Engineer: The surface of this RTX toxin-activating lysine-acyltransferase from Cyanophyceae mixes charged, polar and nonpolar groups. A minibinder has to cover the greasy parts while compensating any polar group it strips of water.

The target sequence is MQQRLQLLGSITWLMMQSPLHRSYTLAELEARILPSLMHDQFRYYQVGGQPVGFLNWAWLSEEVEATYQTGEYQLLFPEWKCGDRLWYPEFIAPFGHARHIVKDIRKNIFTKGTPAKALRVDADGNLRSIAKYTL

The starting binder, 73 residues long, is MIFYNFPSKDDGFSEELKKDFEAFLKEFGIDGVDLSSPRVKYGLYEIYDQAVLDEDMTDEDVFEEVKELLEKN

Here is the predicted structure of the unmutated complex.
Amino acid sequence: MQQRLQLLGSITWLMMQSPLHRSYTLAELEARILPSLMHDQFRYYQVGGQPVGFLNWAWLSEEVEATYQTGEYQLLFPEWKCGDRLWYPEFIAPFGHARHIVKDIRKNIFTKGTPAKALRVDADGNLRSIAKYTL
Amino acid sequence: MIFYNFPSKDDGFSEELKKDFEAFLKEFGIDGVDLSSPRVKYGLYEIYDQAVLDEDMTDEDVFEEVKELLEKN
Repeated sequence: MQQRLQLLGSITWLMMQSPLHRSYTLAELEARILPSLMHDQFRYYQVGGQPVGFLNWAWLSEEVEATYQTGEYQLLFPEWKCGDRLWYPEFIAPFGHARHIVKDIRKNIFTKGTPAKALRVDADGNLRSIAKYTL
Repeated sequence: MIFYNFPSKDDGFSEELKKDFEAFLKEFGIDGVDLSSPRVKYGLYEIYDQAVLDEDMTDEDVFEEVKELLEKN
């Protein structure tokens, strides 16, 4: 409990440093960050104690994926772990560590060649595209 | 929970990435970018850094994200 609260504080500070993430509401933190901490489906990265990166992931069923990929659906808590389709709801690396994070998850967390996806949305929240990653 | 420590003396953006992004700006004729503003500069670098990881993202897609960030700042 206390460790997760401390981690949430660090992630929140990290998001404030990212122009891409600093506008999130508290409700968005609750929906998009907190479930991954509770499921242990995340990685947190630092340099000398300073937060530099955060990645979370969700394993979606085919049915949940079909709804989620529209860009207008927030995952319910159980849906973060309901299937075999890998998605990254949040990938935060405002200081240049994105490639280091991908290298880490490819080497240490996921099987090489595992496909993954993420939503790209515009400033109004409309779906722009679906990002595709091959680990 | 896993904490990963990366070695870094400066920000994590490579000189190669910064150089490539500046070339990208010239190629697409993006004028009036105030790279003296740290928030704008690092927001743009963040966009570019993550875009190169997306298998399907085009230069036009990157350009649209850059324009959106600039319009908000």

Analyst: Every structure and effect here is computed, and none rests on a binding measurement. Each variant is made from the parent, meaning the best design so far. The first parent is the starting binder, which has no reliable placement on the target.

Engineer: What does F3L+V52A+L53I do?

Analyst: Binder F3 lies in the opening loop, and V52 and L53 in helix 2, all without assignable contacts. The variant is predicted to be neutral and is not kept. Its placement stays uncertain, so there is no interface to interpret.

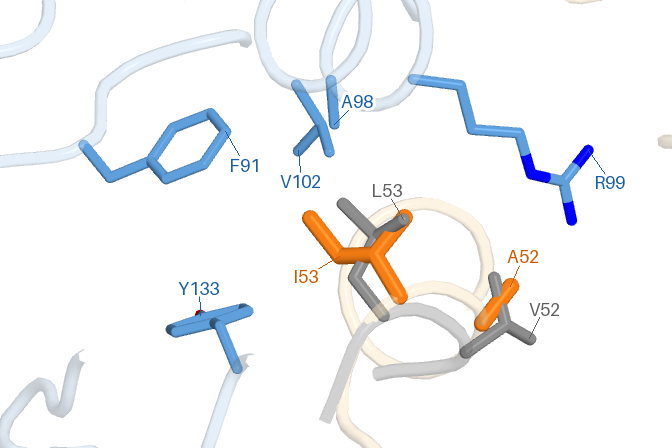
L53I and V52A near target A98, R99 and Y133, with old side chains gray, new ones orange and target residues blue. These views use one predicted model apiece and draw its polar contacts as dashes; the text follows the consensus of the predictions, so the two can differ.

Engineer: And F6Y+L53P?

Analyst: Neither binder F6, in the opening loop, nor L53 has a defined partner yet. This pair is predicted to be deleterious and is dropped. No contacts explain it, though proline may disturb helix 2 because it lacks a backbone hydrogen-bond donor.

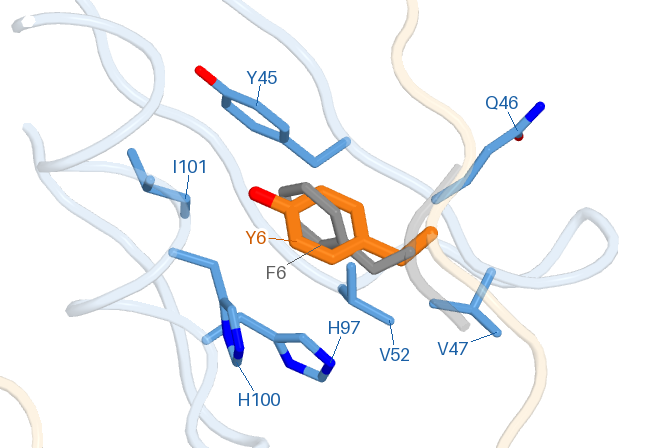
F6Y near target Y45, V47, H97 and H100.

Engineer: What about D56S?

Analyst: Binder D56 sits in the loop between helices 2 and 3, also without defined contacts. The mutation is expected to enhance affinity greatly, and this variant becomes the parent. The binder now settles into a definite position, with S56 hydrogen-bonding to the backbone of target I130 and resting against K132. A small hydroxyl group probably suits this strand better than a carboxylate, which is costly to dehydrate.

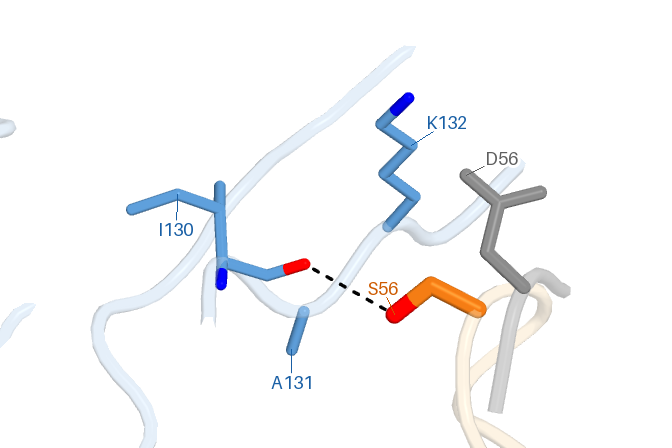
D56S beside target I130, A131 and K132.

Engineer: How does I2T+Y42M+G43K fare?

Analyst: Binder I2 grazes target R43 and Y44. In helix 2, Y42 lies against target Q17, P94 and F95, while G43 just reaches target P19. The modelled interaction gets much weaker, so the parent stays. The binder no longer docks reliably, and this variant alone cannot assign the blame.

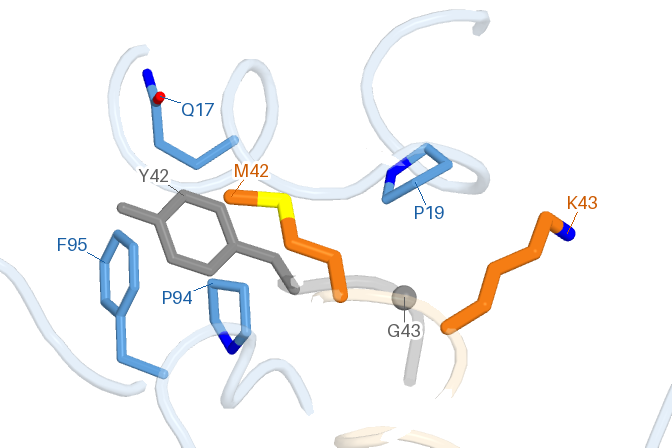
Y42M and G43K near target Q17, P19, P94 and F95.

Engineer: And Y42M alone?

Analyst: That replaces only the ring facing target Q17, P94 and F95. It is predicted to be strongly deleterious and is discarded. This one mutation suffices to unsettle the docking, suggesting that flexible methionine cannot replace a broad aromatic face against proline and phenylalanine.

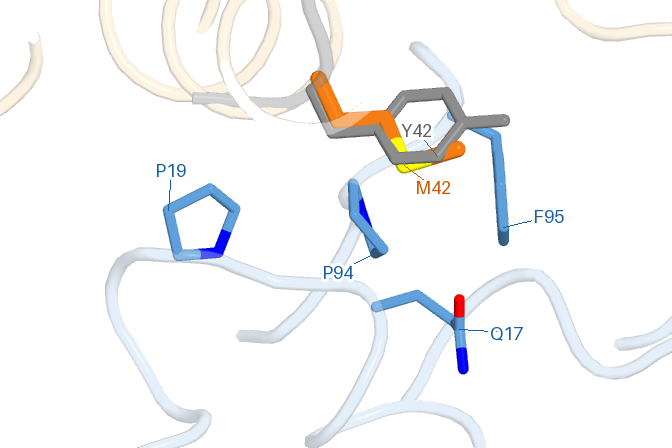
Y42M beside target Q17, P94 and F95.

Engineer: What happens with E46V+D54Y+E65V?

Analyst: Binder E46, in helix 2, hydrogen-bonds to target S18 and touches L20 and P94. Loop residue D54 pairs with target R120, touches A131 and bonds to the K132 backbone. E65, in helix 3, forms salt bridges with target R120 and R128. The variant is expected to reduce affinity sharply and is set aside. No dependable binding mode remains. Removing acids from beside arginines is a plausible cause, but their separate roles are unresolved.

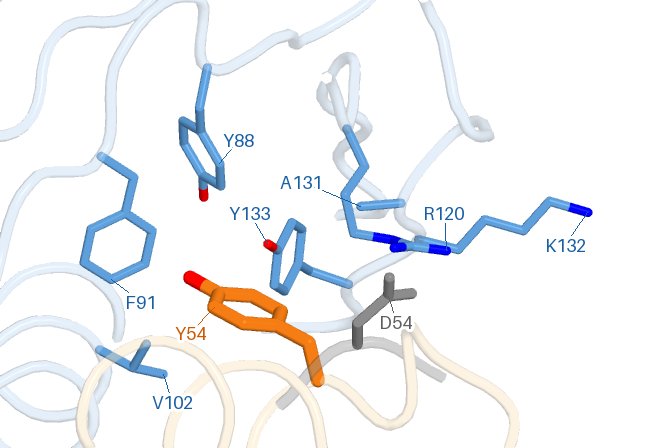
D54Y near target R120, A131 and K132, with the variant laid onto the earlier design's pose.

Engineer: What about F6N+D11S, in the opening loop?

Analyst: Binder F6 nestles among target Y45, V47, V52, H97 and H100 and pairs its backbone with Q46. Binder D11 has no lasting contact. The pair is predicted to be beneficial and is carried forward. N6 finds no stable partner, and S11 only brushes target F95 and H97. Binder Y4 loses its backbone bonds to target Y44 and Q46, but G12 gains one to target F95, and E68 reaches target A123. The loop may settle more favorably, though neither mutation can be credited alone.

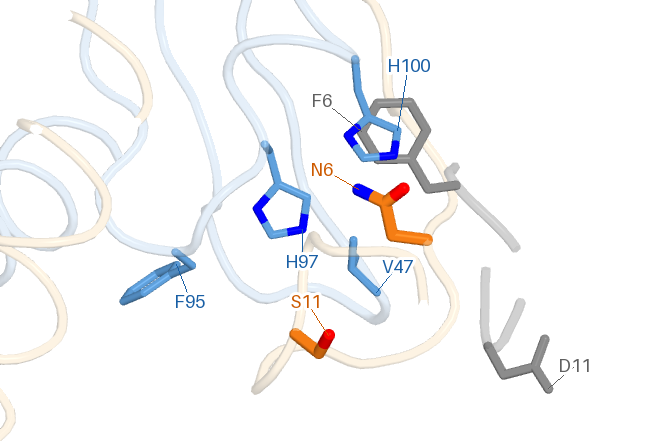
F6N and D11S near target V47, F95, H97 and H100, with the old binder laid onto the new pose.

Engineer: And F3I+D10T+Q50Y?

Analyst: Binder F3 and D10 in the loop, and Q50 in helix 2, make no persistent contacts. The modelled interaction gets weaker, and the parent is retained. Yet T10 now touches target Q50, while binder Y50 meets target L20 and bonds to the F91 backbone. These added contacts do not explain the decline.

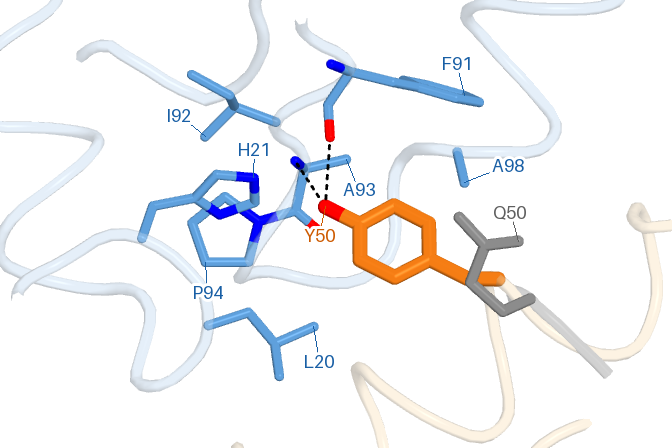
Q50Y near target L20, F91 and P94.

Engineer: What does F13L+L17Q+R39M do?

Analyst: Binder F13, in the loop, touches target G96, and L17, in helix 1, touches target R99. R39, in helix 2, lies against the likewise positive target R22. This variant is expected to enhance affinity and becomes the parent. Binder L13 and Q17 keep the same partners, while M39 spreads over target Q17, P19 and R22. Replacing charge repulsion with nonpolar packing is a likely contribution, although R39M is not isolated here.

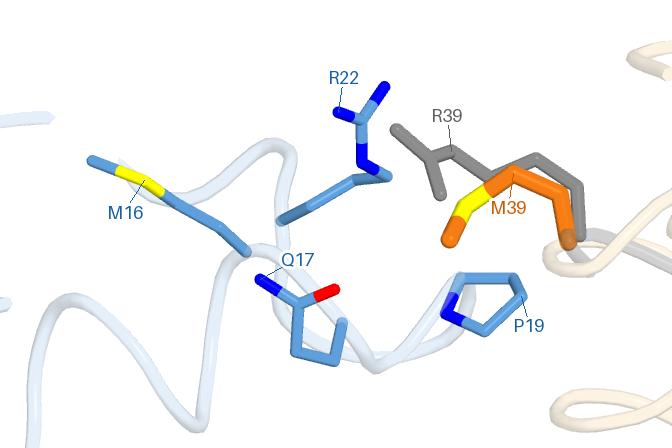
R39M beside target Q17, P19 and R22.

Engineer: How about E55D+K72G?

Analyst: Binder loop residue E55 pairs its backbone with target K132, leans on K132 and Y133, and bonds to both backbone and side chain of T134. K72, in helix 3, touches target A123. The combination is predicted to be deleterious and is not kept. D55 loses target Y133 and the T134 backbone bond, and G72 has no stable contact. Aspartate's shorter reach or glycine's poor helix propensity could be responsible.

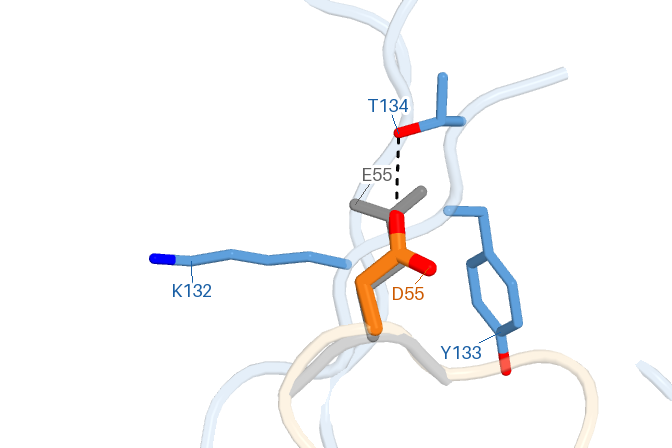
E55D beside target K132, Y133 and T134.

Engineer: And Q17E?

Analyst: Binder Q17 rests against target R99. The mutation is predicted to be neutral, so glutamine stays. E17 keeps that contact and adds a salt bridge to the arginine. The attraction may only repay the cost of partly dehydrating both charges.

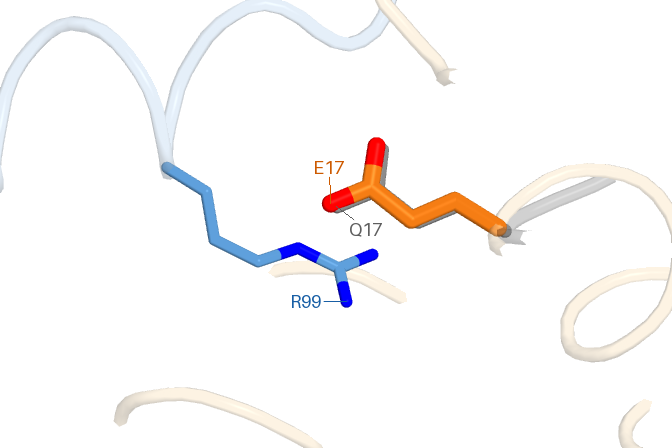
Q17E beside target R99.

Engineer: What about E55D+E64R?

Analyst: Binder E55 holds target K132 through T134, and E64, in helix 3, forms a salt bridge with target R128. The pair is expected to reduce affinity and is dropped. D55 loses the same contacts as before, R64 puts positive charge beside target R128, and binder E65 loses its bridge to target R120. Both shortening and repulsion may matter, since neither variant separates E55D from its companion.

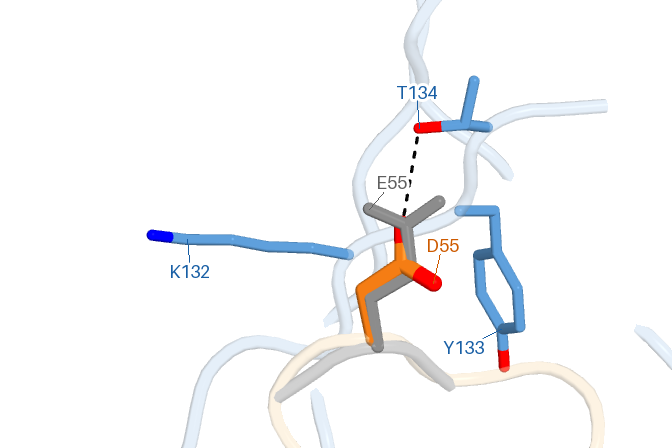
E55D with target K132, Y133 and T134.

Engineer: What does L69A do?

Analyst: Binder L69, in helix 3, sits against target P19. With alanine there, the modelled interaction gets far weaker, so leucine stays. A69 makes no lasting contact, and binder G12 loses its bonds to target F95 and H100, despite some gains elsewhere. Leucine's bulk probably helps seat the whole binder.

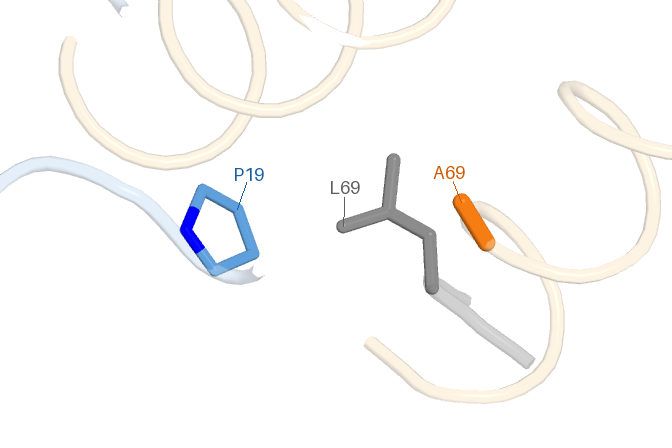
L69A beside target P19.

Engineer: And Q50L+D54F?

Analyst: In this parent, binder Q50 skims target R120, while D54 touches target A131 and Y133 and bonds to the K132 backbone. The variant is predicted to be strongly deleterious and is discarded. Its placement becomes unreliable. That happens with both aromatic replacements of D54, hinting that a ring fits poorly there, though each comes with other mutations.

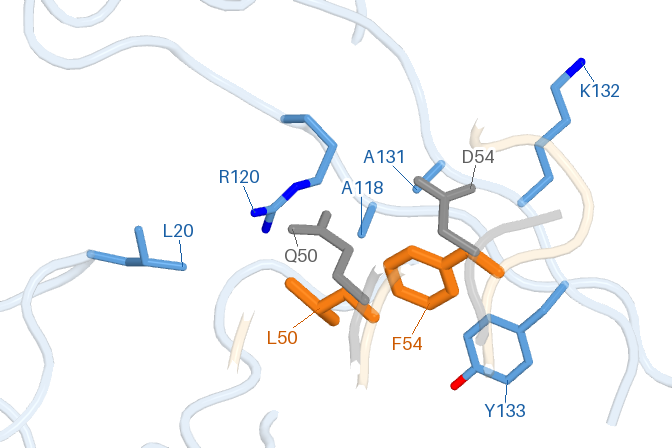
D54F and Q50L near target R120, A131, K132 and Y133.

Engineer: How does M39Q fare?

Analyst: Binder M39 covers target Q17, P19 and R22. Glutamine is expected to reduce affinity, so the parent stands. Q39 retains target P19 and R22, even hydrogen-bonding to the arginine, but both it and binder Y42 lose touch with target Q17. This patch seems to prefer nonpolar packing, consistent with the earlier variant that replaces arginine.

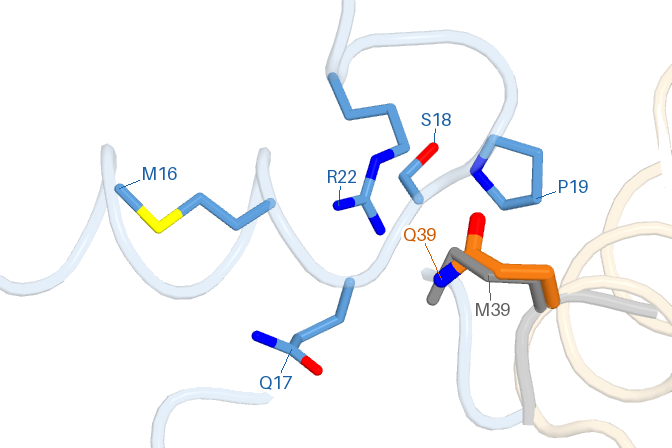
M39Q beside target Q17, P19 and R22.

Engineer: What about Q17Y+Y48F?

Analyst: Binder Q17 and Y48, the latter in helix 2, both lean on target R99. The result is predicted to be neutral, and neither mutation is kept. Y17 shifts to target G96, and F48 has no steady partner. Binder Q50 gains a bond to target Y133 while binder G12 loses its hydrogen bonds, so gains and losses may cancel.

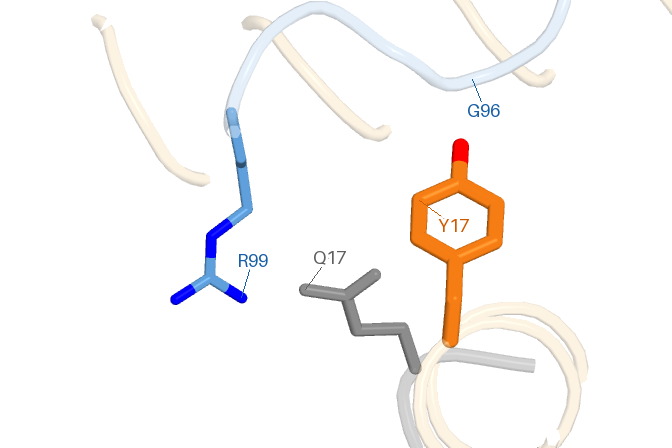
Q17Y near target G96 and R99.

Engineer: And K9R+L13A?

Analyst: In the binder's opening loop, K9 touches target V47 and L13 touches target G96. These mutations are expected to reduce affinity greatly and are set aside. Neither new residue keeps a stable contact. Binder G12 loses its bond to target F95, and binder D49 and E65 lose salt bridges to target R99 and R128, respectively. The loop may help position the helices, but either mutation could be the cause.

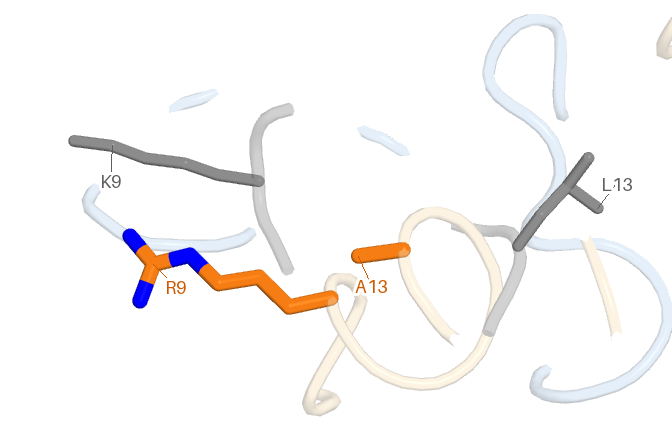
K9R and L13A, with the old binder laid onto the new pose and no target residue close enough to draw.

Engineer: What happens with M1R+Y48S+E65F?

Analyst: Binder M1 lies on target L7 and Y44, Y48 meets target R99, and E65 bridges target R120 and R128. The modelled interaction gets much weaker, leaving the parent in place. The variant cannot be docked with confidence. Charge on a greasy patch, lost aromatic packing and lost salt bridges are all possible causes.

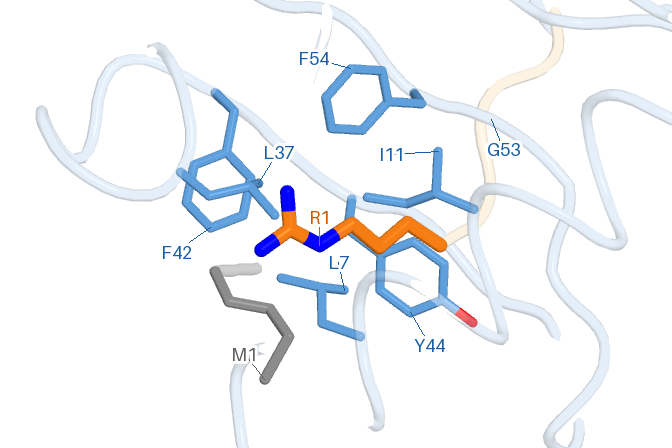
M1R near target L7, F42 and Y44, with the variant laid onto the earlier design's pose.

Engineer: And N6F+Q17Y?

Analyst: Binder N6 only brushes target H100, and binder Q17 touches target R99. The pair is predicted to be neutral and is not adopted. F6 regains its place around target Y45, V47 and H97, binder Y4 recovers its backbone bonds, and Y17 touches target G96 and R99. However, binder G12 loses its bonds, and E65 its bridge to target R128. The loop may have alternative arrangements of similar worth, so phenylalanine need not be harmful in itself.

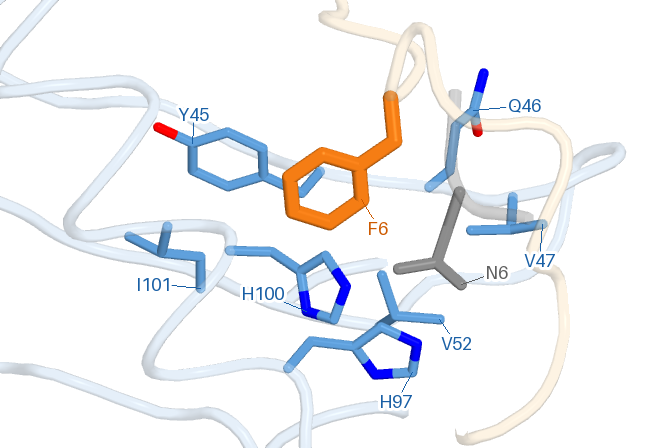
N6F near target Y45, V47, H97 and H100, with the old binder laid onto the new pose.

Engineer: Which design is best overall?

Analyst: The one carrying F6N+D11S+F13L+L17Q+R39M+D56S. It has a confidently modelled interface and is predicted to be far better than the starting binder.

Its sequence is MIFYNNPSKDSGLSEEQKKDFEAFLKEFGIDGVDLSSPMVKYGLYEIYDQAVLDESMTDEDVFEEVKELLEKN

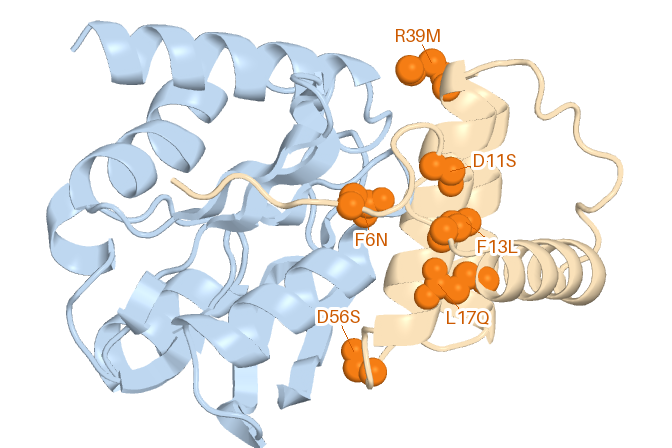
The whole final complex, with the target pale blue, the binder pale orange and side chains that differ from the start as orange spheres.

Engineer: So what does this target want from a binder?

Analyst: The predictions favor substantial, largely nonpolar side chains around target P19, P94 and F95: methionine at binder position 39, tyrosine at 42 and leucine at 69. They also favor serine over aspartate at binder position 56, beside the target strand running from I130 to T134. Single mutations support each of these.

With less certainty, because the evidence comes from combinations, they favor keeping binder D54 and E55 to hydrogen-bond along that strand, and the acids E64 and E65 facing the patch formed by target R120 and R128. The same goes for the packing by binder K9 and L13. Binder position 17 appears tolerant.

They disfavor shrinking the nonpolar anchors, and probably also rings at binder position 54 and positive charge beside target R22 or R128. An extra hydrogen bond or salt bridge is no guarantee of higher predicted affinity, especially when it costs existing packing.